Scientist: The target is a DUF4105 domain-containing protein.

Target sequence: MMSDIDKADIIAGRLRQEPYRLLNNDCITKSVRLKRECRALGIPVKVVVCIGLARARWFGRWLTIPVIHGWGEVGGHRIETSRPLGSSGIWGIVPVDIRPVISIRF

Starting minibinder: DKAETIEEKLEIFRELVRNMGISKEAFEEFASKYGSAFRDNPDGSAEVFEKLLEELPESSPSGMTPVVLTMGLSFLIKNNIPVSELYRQ

Modelled complex:
Amino acid sequence: MMSDIDKADIIAGRLRQEPYRLLNNDCITKSVRLKRECRALGIPVKVVVCIGLARARWFGRWLTIPVIHGWGEVGGHRIETSRPLGSSGIWGIVPVDIRPVISIRF
Amino acid sequence: DKAETIEEKLEIFRELVRNMGISKEAFEEFASKYGSAFRDNPDGSAEVFEKLLEELPESSPSGMTPVVLTMGLSFLIKNNIPVSELYRQ
């Protein structure tokens, strides 16, 4: 018998495989889609959105920059719906580790 | 370790509105439209945010702009800071 966490993670796995698009399939949008699809299954999901600080190496220097990241939460467990934002694309230098500063949960 | 101060958080939002091209006028319009919902209800910012995100495919040019507007306005109201402070050099 699959737990709600396991069911949600299957959906999130499919979302992680979808191409990331900055304006209409980003980590925020994917997390909202997780919440919507899980709602149809009776699984409550909180979407967590974090504004935080990330360190990136650029021209031999470390930079601290503000970043935005979103994920789902089921029963207190974090479920990622996309790959780290800074691992590809125009952000190429944005690191994967984020120090959270301000968060909202819905 | 050490939590960011109010001034440090304000600077983060300044950088975000600048980088994302969110004008003072747009932020003030958002604040005018939704500010009472944030003040009247502890969950008001989350409700506004969820509504805006559910409409994203049809009405918003960026999924990230609603994040900055809602979390930024919530921060300003909580700390009694005017919108103009986000746009101060």
């Amino acid at each position: 018998m699959m737990s709600d966490i396991d069911k949600a993670d299957i959906i999130a796995g499919r979302l992680r495989q979808e191409p990331y698009r900055l304006l209409n399939n980003d980590c925020i949008t994917k997390s909202v889609r997780l919440k919507r699809e899980c709602r149809a299954l009776g699984i409550p999901v909180k979407v967590v959105v974090c504004i935080g600080l990330a360190r990136a190496r650029w021209f031999g220097r470390w930079l601290t920059i503000p970043v935005i990241h979103g994920w789902g939460e089921v029963g207190g467990h974090r479920i990622e719906t996309s790959r780290p934002l800074g691992s590809s694309g125009i952000w190429g230098i944005v690191p994967v580790d984020i120090r959270p500063v301000i968060s909202i949960r819905f | 370790d050490k939590a960011e101060t109010i001034e440090e958080k304000l600077e983060i939002f300044r950088e975000l509105v600048r980088n994302m091209g969110i004008s003072k006028e747009a932020f003030e319009e958002f604040a005018s439209k939704y500010g009472s919902a944030f003040r009247d209800n502890p969950d008001g910012s989350a409700e506004v945010f969820e509504k805006l995100l559910e409409e994203l495919p049809e009405s918003s040019p960026s999924g990230m702009t609603p994040v900055v507007l809602t979390m930024g306005l919530s921060f300003l109201i909580k700390n009694n800071i005017p919108v103009s402070e986000l746009y101060r050099q």

Colleague: All structures and binding outcomes here are computed predictions, with nothing measured experimentally.

Scientist: What do the binder mutations S59T and G63A do together?

Colleague: Predicted binding is about the same, so the starting design remains the current lead. Binder loop position 59 makes no lasting target contact either way. In helix 4, Gly63 only grazes target Asp26 and Ile28, while alanine rests against Ile28, without an evident gain for the pair.

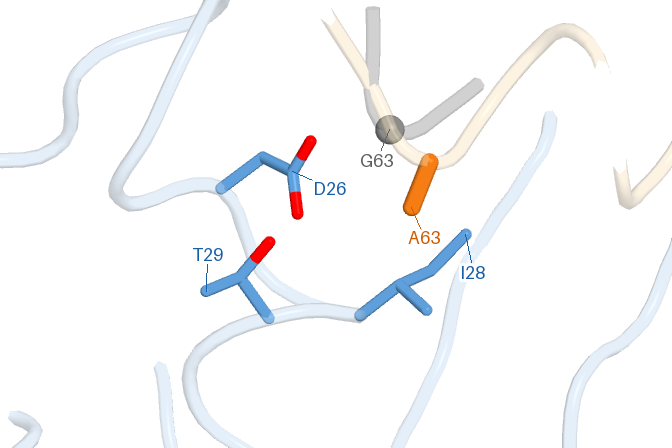
G63A beside target Asp26, Ile28 and Thr29, with the old residue gray, the new orange and the target's blue. These views use one predicted model apiece and draw its polar contacts as dashes; some don't hold up in repeat predictions, and the text doesn't count them.

Scientist: What about L16Q, in helix 1?

Colleague: The calculation disfavors it. Binder Leu16 lies against target strand residues Ile51 and Pro66, whereas glutamine only brushes Pro66. A polar amide probably suits this nonpolar patch poorly. Binder Lys2 also loses its backbone hydrogen bond to target Arg99.

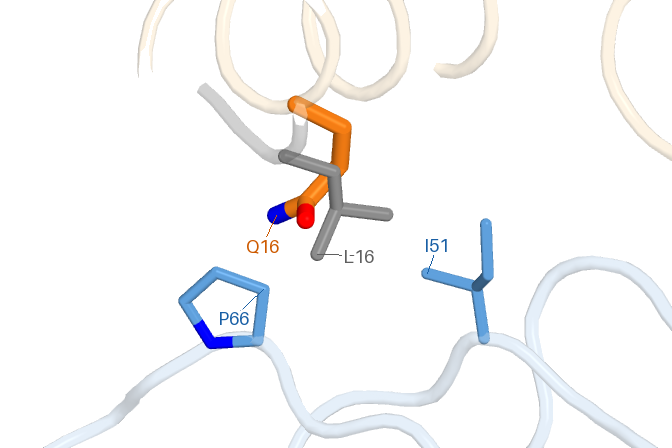
L16Q with target Ile51 and Pro66.

Scientist: And next door, E15L?

Colleague: Predicted binding hardly changes. Binder Glu15 leans on target Pro66, and leucine makes only marginal contact there, so the extra hydrophobicity seems to go unused.

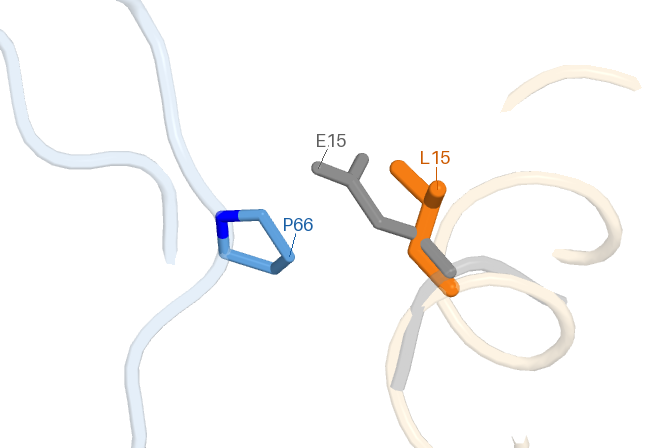
E15L near target Pro66.

Scientist: How does L53V fare, in the binder's helix 3?

Colleague: It is neither favored nor disfavored. Binder Leu53 touches target Ile28, Val32 and Phe106. The shorter valine keeps only Val32, but its backbone hydrogen-bonds to target Arg36, and binder Ser62 gains hydrogen bonds to target Asp26 and the Leu22 backbone. These may offset the lost packing.

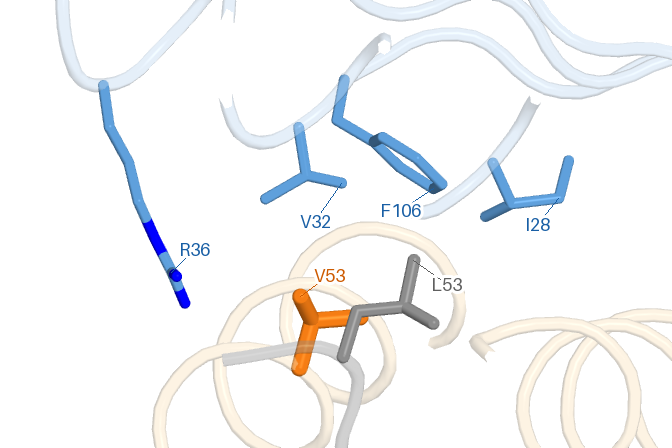
L53V among target Ile28, Val32, Arg36 and Phe106.

Scientist: What happens with E4D, in the binder's opening loop?

Colleague: Predicted binding is weaker. Binder Glu4 forms a salt bridge with target Arg99 and lies against Val101. Aspartate keeps the charge but hardly reaches Arg99, suggesting that one methylene of length matters here.

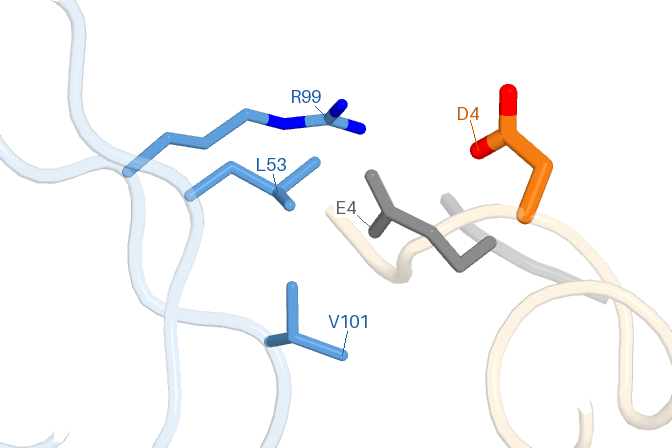
E4D with target Leu53, Arg99 and Val101.

Scientist: And E4N at the same position?

Colleague: That is disfavored too. Asparagine, short and uncharged, holds no steady contact, and losing target Arg99 and Val101 is the likely cost. Binder Lys2 also loses its bond to target Arg99, and binder Val67 leaves target Ile28, although binder Ser62 gains a hydrogen bond to target Asp26.

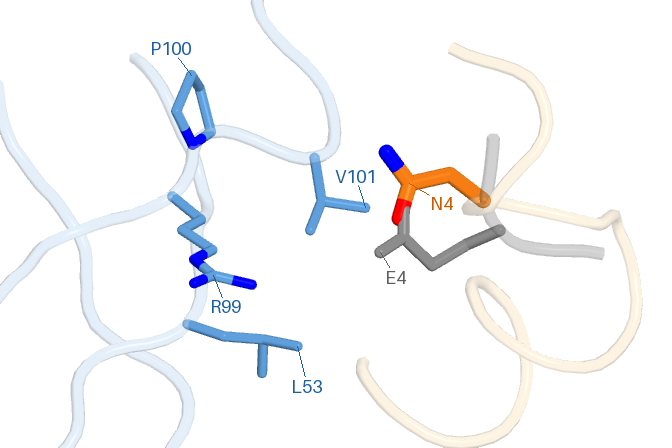
E4N near target Leu53, Arg99, Pro100 and Val101.

Scientist: Back in helix 1, what does L16V do?

Colleague: It weakens predicted binding. Valine retains target Pro66 but misses Ile51, and binder Val67 loses target Ile51 and Ile68. Taken with glutamine, this suggests the position needs both nonpolar character and leucine's reach.

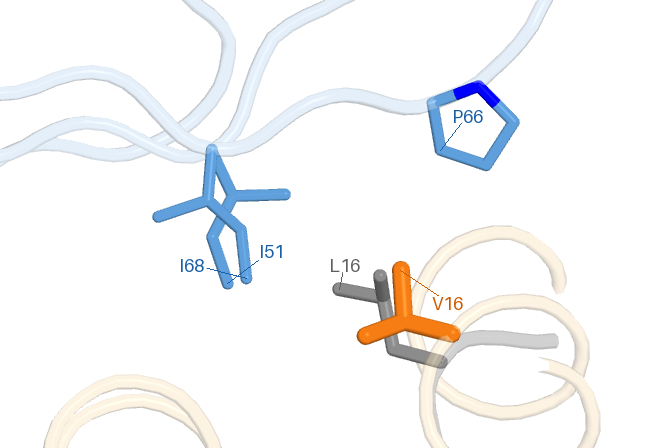
L16V beside target Ile51, Pro66 and Ile68.

Scientist: What about V67Y, in helix 4?

Colleague: Tyrosine is disfavored by the calculation. Binder Val67 nestles among target Ile28, Val49, Ile51 and Ile68, and tyrosine keeps only Ile28. The ring is probably too bulky for that site. Binder Leu53 also parts from target Val32, and binder Lys2 loses its bond to target Arg99.

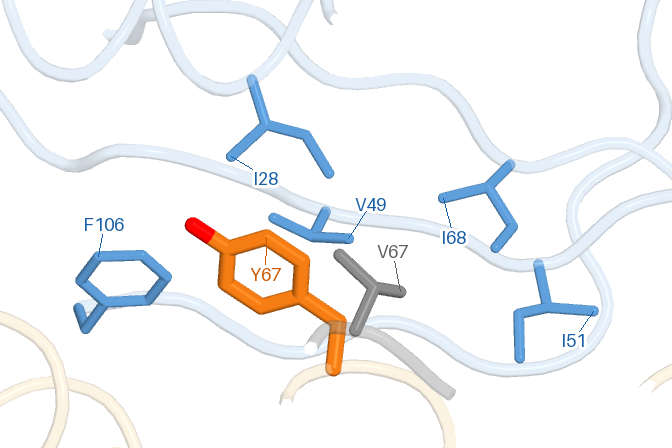
V67Y among target Ile28, Val49, Ile51, Ile68 and Phe106.

Scientist: How do L53Y and E54D do together?

Colleague: Predicted binding stays level with the current lead. Binder Tyr53 keeps target Ile28 but gives up Val32 and Phe106, and binder Val67 loses target Ile28. Meanwhile binder Asp54 makes a salt bridge with target Arg36, which glutamate only skimmed. The gain and losses may cancel.

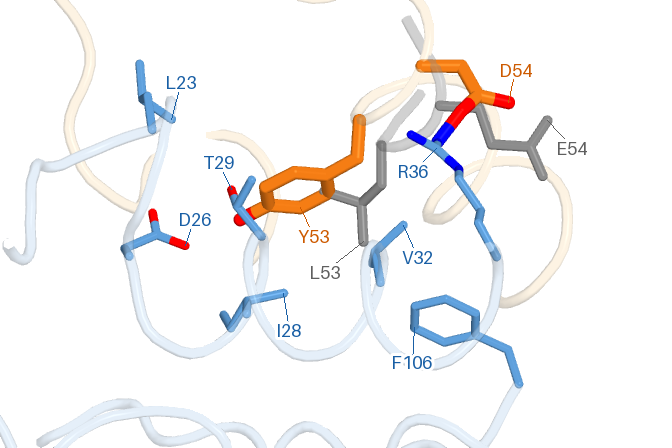
L53Y and E54D with target residues including Ile28, Val32, Arg36 and Phe106.

Scientist: And K9R with G63E?

Colleague: Predicted binding is far weaker. In helix 1, binder Arg9 touches target Val101 and Ile102 just as lysine did. Binder Glu63 gains contact with target Ile28 and hydrogen bonds to Thr29, but brings its negative charge close to target Asp26. Binder Leu53 and Val67 also lose target Val32 and Ile28, respectively. Repulsion is a plausible cause, though this round cannot separate the two mutations.

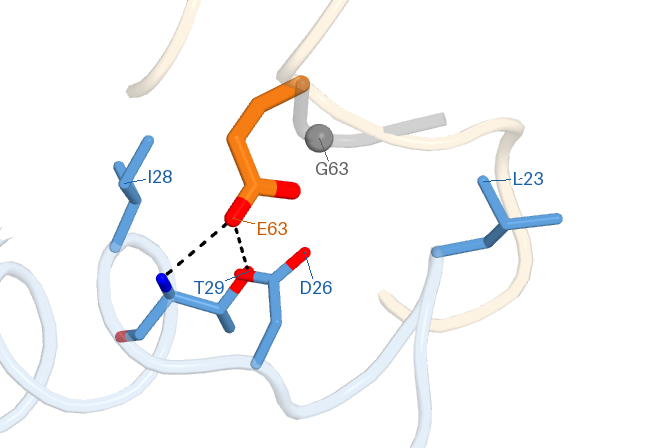
G63E near target Leu23, Asp26, Ile28 and Thr29.

Scientist: What if G63E comes with A46W instead?

Colleague: The calculation disfavors that pair. In helix 3, binder Ala46 only skims target Ile104, Arg105 and Phe106, while tryptophan settles against Phe106. Binder Glu63 touches target Leu23 and again sits near Asp26. Other contacts shift, and binder Glu50 loses its salt bridge to target Lys35. The recurring like charges make Glu63 the suspect, without isolating it.

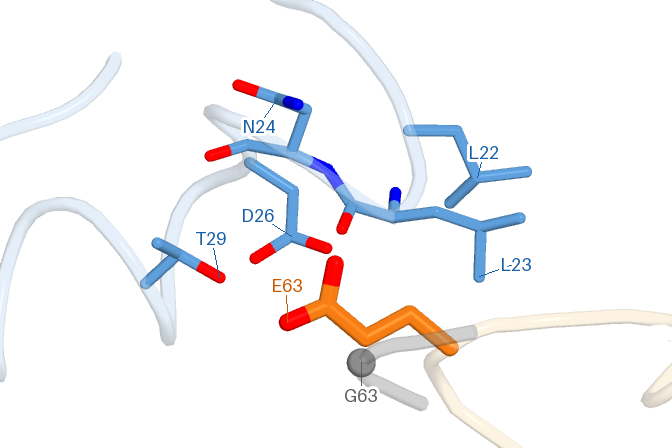
G63E with target Leu22, Leu23, Asn24, Asp26 and Thr29.

Scientist: What does E55D do, in helix 3?

Colleague: Predicted binding is stronger, and this replaces the starting design as the current lead. Binder Glu55 had no stable target contact, and aspartate merely grazes target Arg36. Binder Ser62 gains a hydrogen bond to target Asp26, but that also appears with L53V and E4N, so the contacts don't clearly explain the improvement.

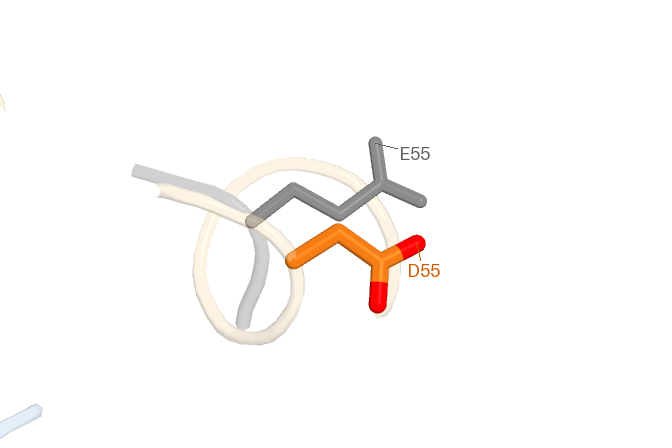
E55D, with the earlier binder overlaid on the new pose and no target residue near enough to draw.

Scientist: On that background, how about E15L and S62D?

Colleague: Together they weaken predicted binding. Binder Leu15 touches target Pro66, as glutamate did. Binder loop residue Ser62 hydrogen-bonds to target Asp26 and, backbone to backbone, to Leu23. Aspartate still touches Leu23 but loses both bonds and places a like charge beside Asp26. Since E15L alone made little difference earlier, S62D is the likelier cause.

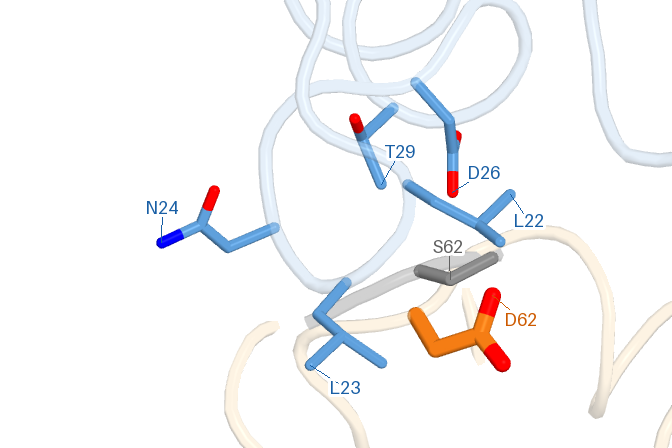
S62D beside target Leu22, Leu23, Asn24, Asp26 and Thr29.

Scientist: What happens with E4F?

Colleague: Predicted binding is essentially unchanged, so the current lead keeps Glu4. Phenylalanine gives up the salt bridge but lies against the target's Leu53, Arg99 and Val101. Broader packing apparently substitutes for the charge pair, whereas the shorter aspartate and asparagine supplied neither.

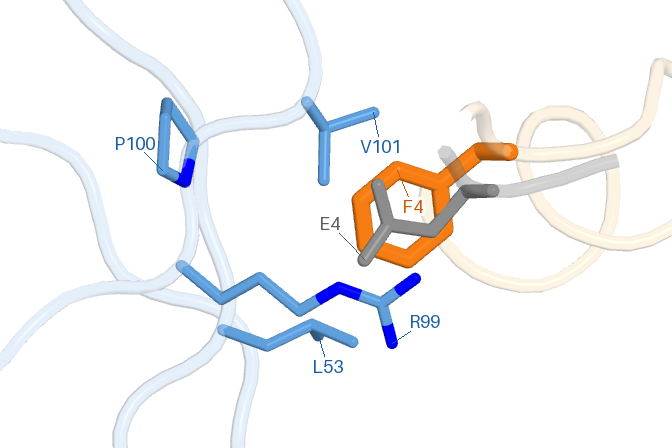
E4F with target Leu53, Arg99, Pro100 and Val101.

Scientist: And F49L, in helix 3?

Colleague: The calculation favors it, and it joins E55D in the current lead. Binder Phe49 contacts target Val49, Ile104 and Phe106, while leucine keeps the latter two. A smaller nonpolar side chain may fit more comfortably, but the contacts alone don't account for the gain.

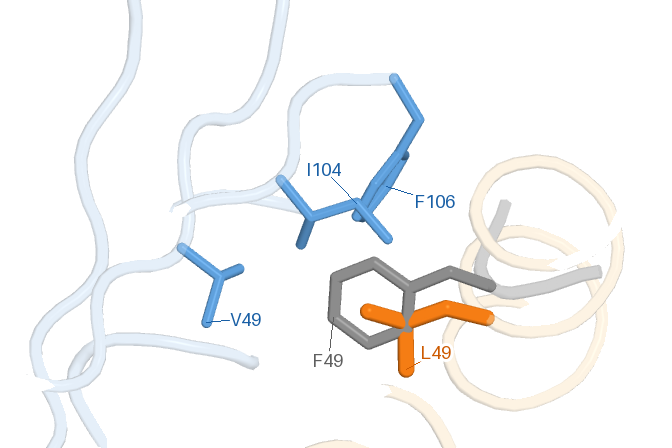
F49L near target Val49, Ile104 and Phe106.

Scientist: What about S45P with G63A?

Colleague: Predicted binding is stronger, and both mutations are carried forward. In helix 3, binder position 45 only brushes target Ile104 as either residue. Binder Ala63 exchanges glycine's backbone hydrogen bond to target Asp26 for packing against Ile28. Binder Val67 loses that same Ile28, and binder Ser62 its backbone bond to target Leu23. Both mutations could restrict backbone flexibility, but neither can take sole credit, and G63A with S59T was neutral earlier.

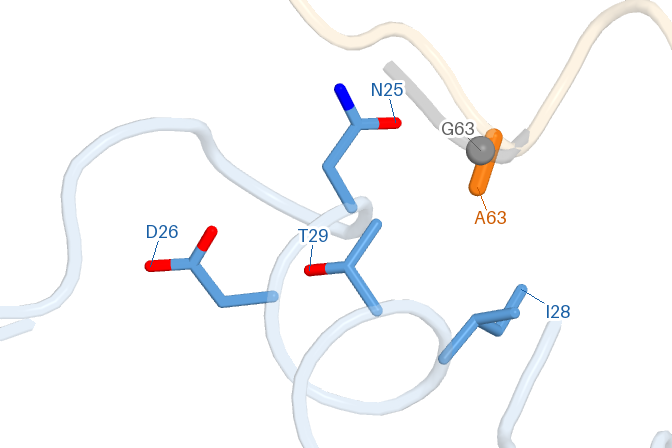
G63A beside target Asn25, Asp26, Ile28 and Thr29.

Scientist: Which design is best overall?

Colleague: The one carrying S45P, F49L, E55D and G63A. Its predicted binding is far stronger than the starting design's, and its interface is modelled with confidence.

Final sequence: DKAETIEEKLEIFRELVRNMGISKEAFEEFASKYGSAFRDNPDGPAEVLEKLLEDLPESSPSAMTPVVLTMGLSFLIKNNIPVSELYRQ

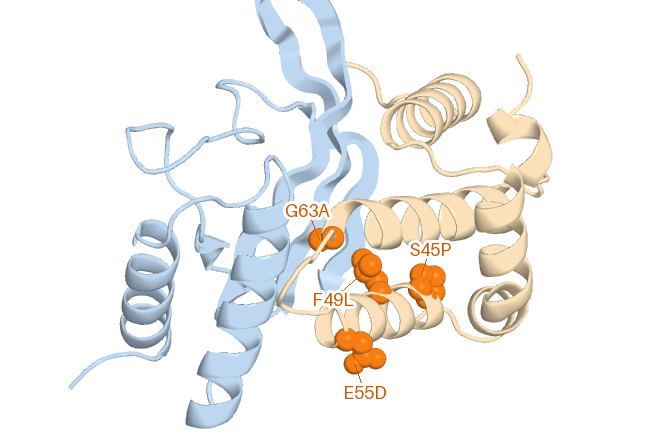
The final complex, with the target pale blue, the binder pale orange and the side chains changed by S45P, F49L, E55D and G63A as orange spheres.

Scientist: So what does this target want from a binder?

Colleague: The predictions favor a nonpolar core of well-sized side chains. From binder helix 1, Ile12 covers target Leu53 and Val101, while Phe13 and Leu16 meet target Ile51. From helix 3, Leu49 covers target Ile104 and Phe106, and Leu53 spans target Ile28, Val32 and Phe106. From helix 4, Ala63 meets target Ile28, Met64 and Val67 meet target Ile68, and Met71 spans target Ile51 and Ile102 through Ile104.

Around that core, binder Glu4, Glu50 and Glu54 pair with target Arg99, Lys35 and Arg39, respectively. Binder position 4 appears to need reach, from either glutamate or phenylalanine, while 15 and 53 tolerate some variation.

On the binder, the predictions favor leucine at 16 and 49, compact valine at 67 and, for unclear reasons, aspartate at 55. They argue against short polar residues at 4, a shorter or polar residue at 16, a bulky ring at 67 and, judging from paired mutations, negative charge at 62 or 63 beside target Asp26.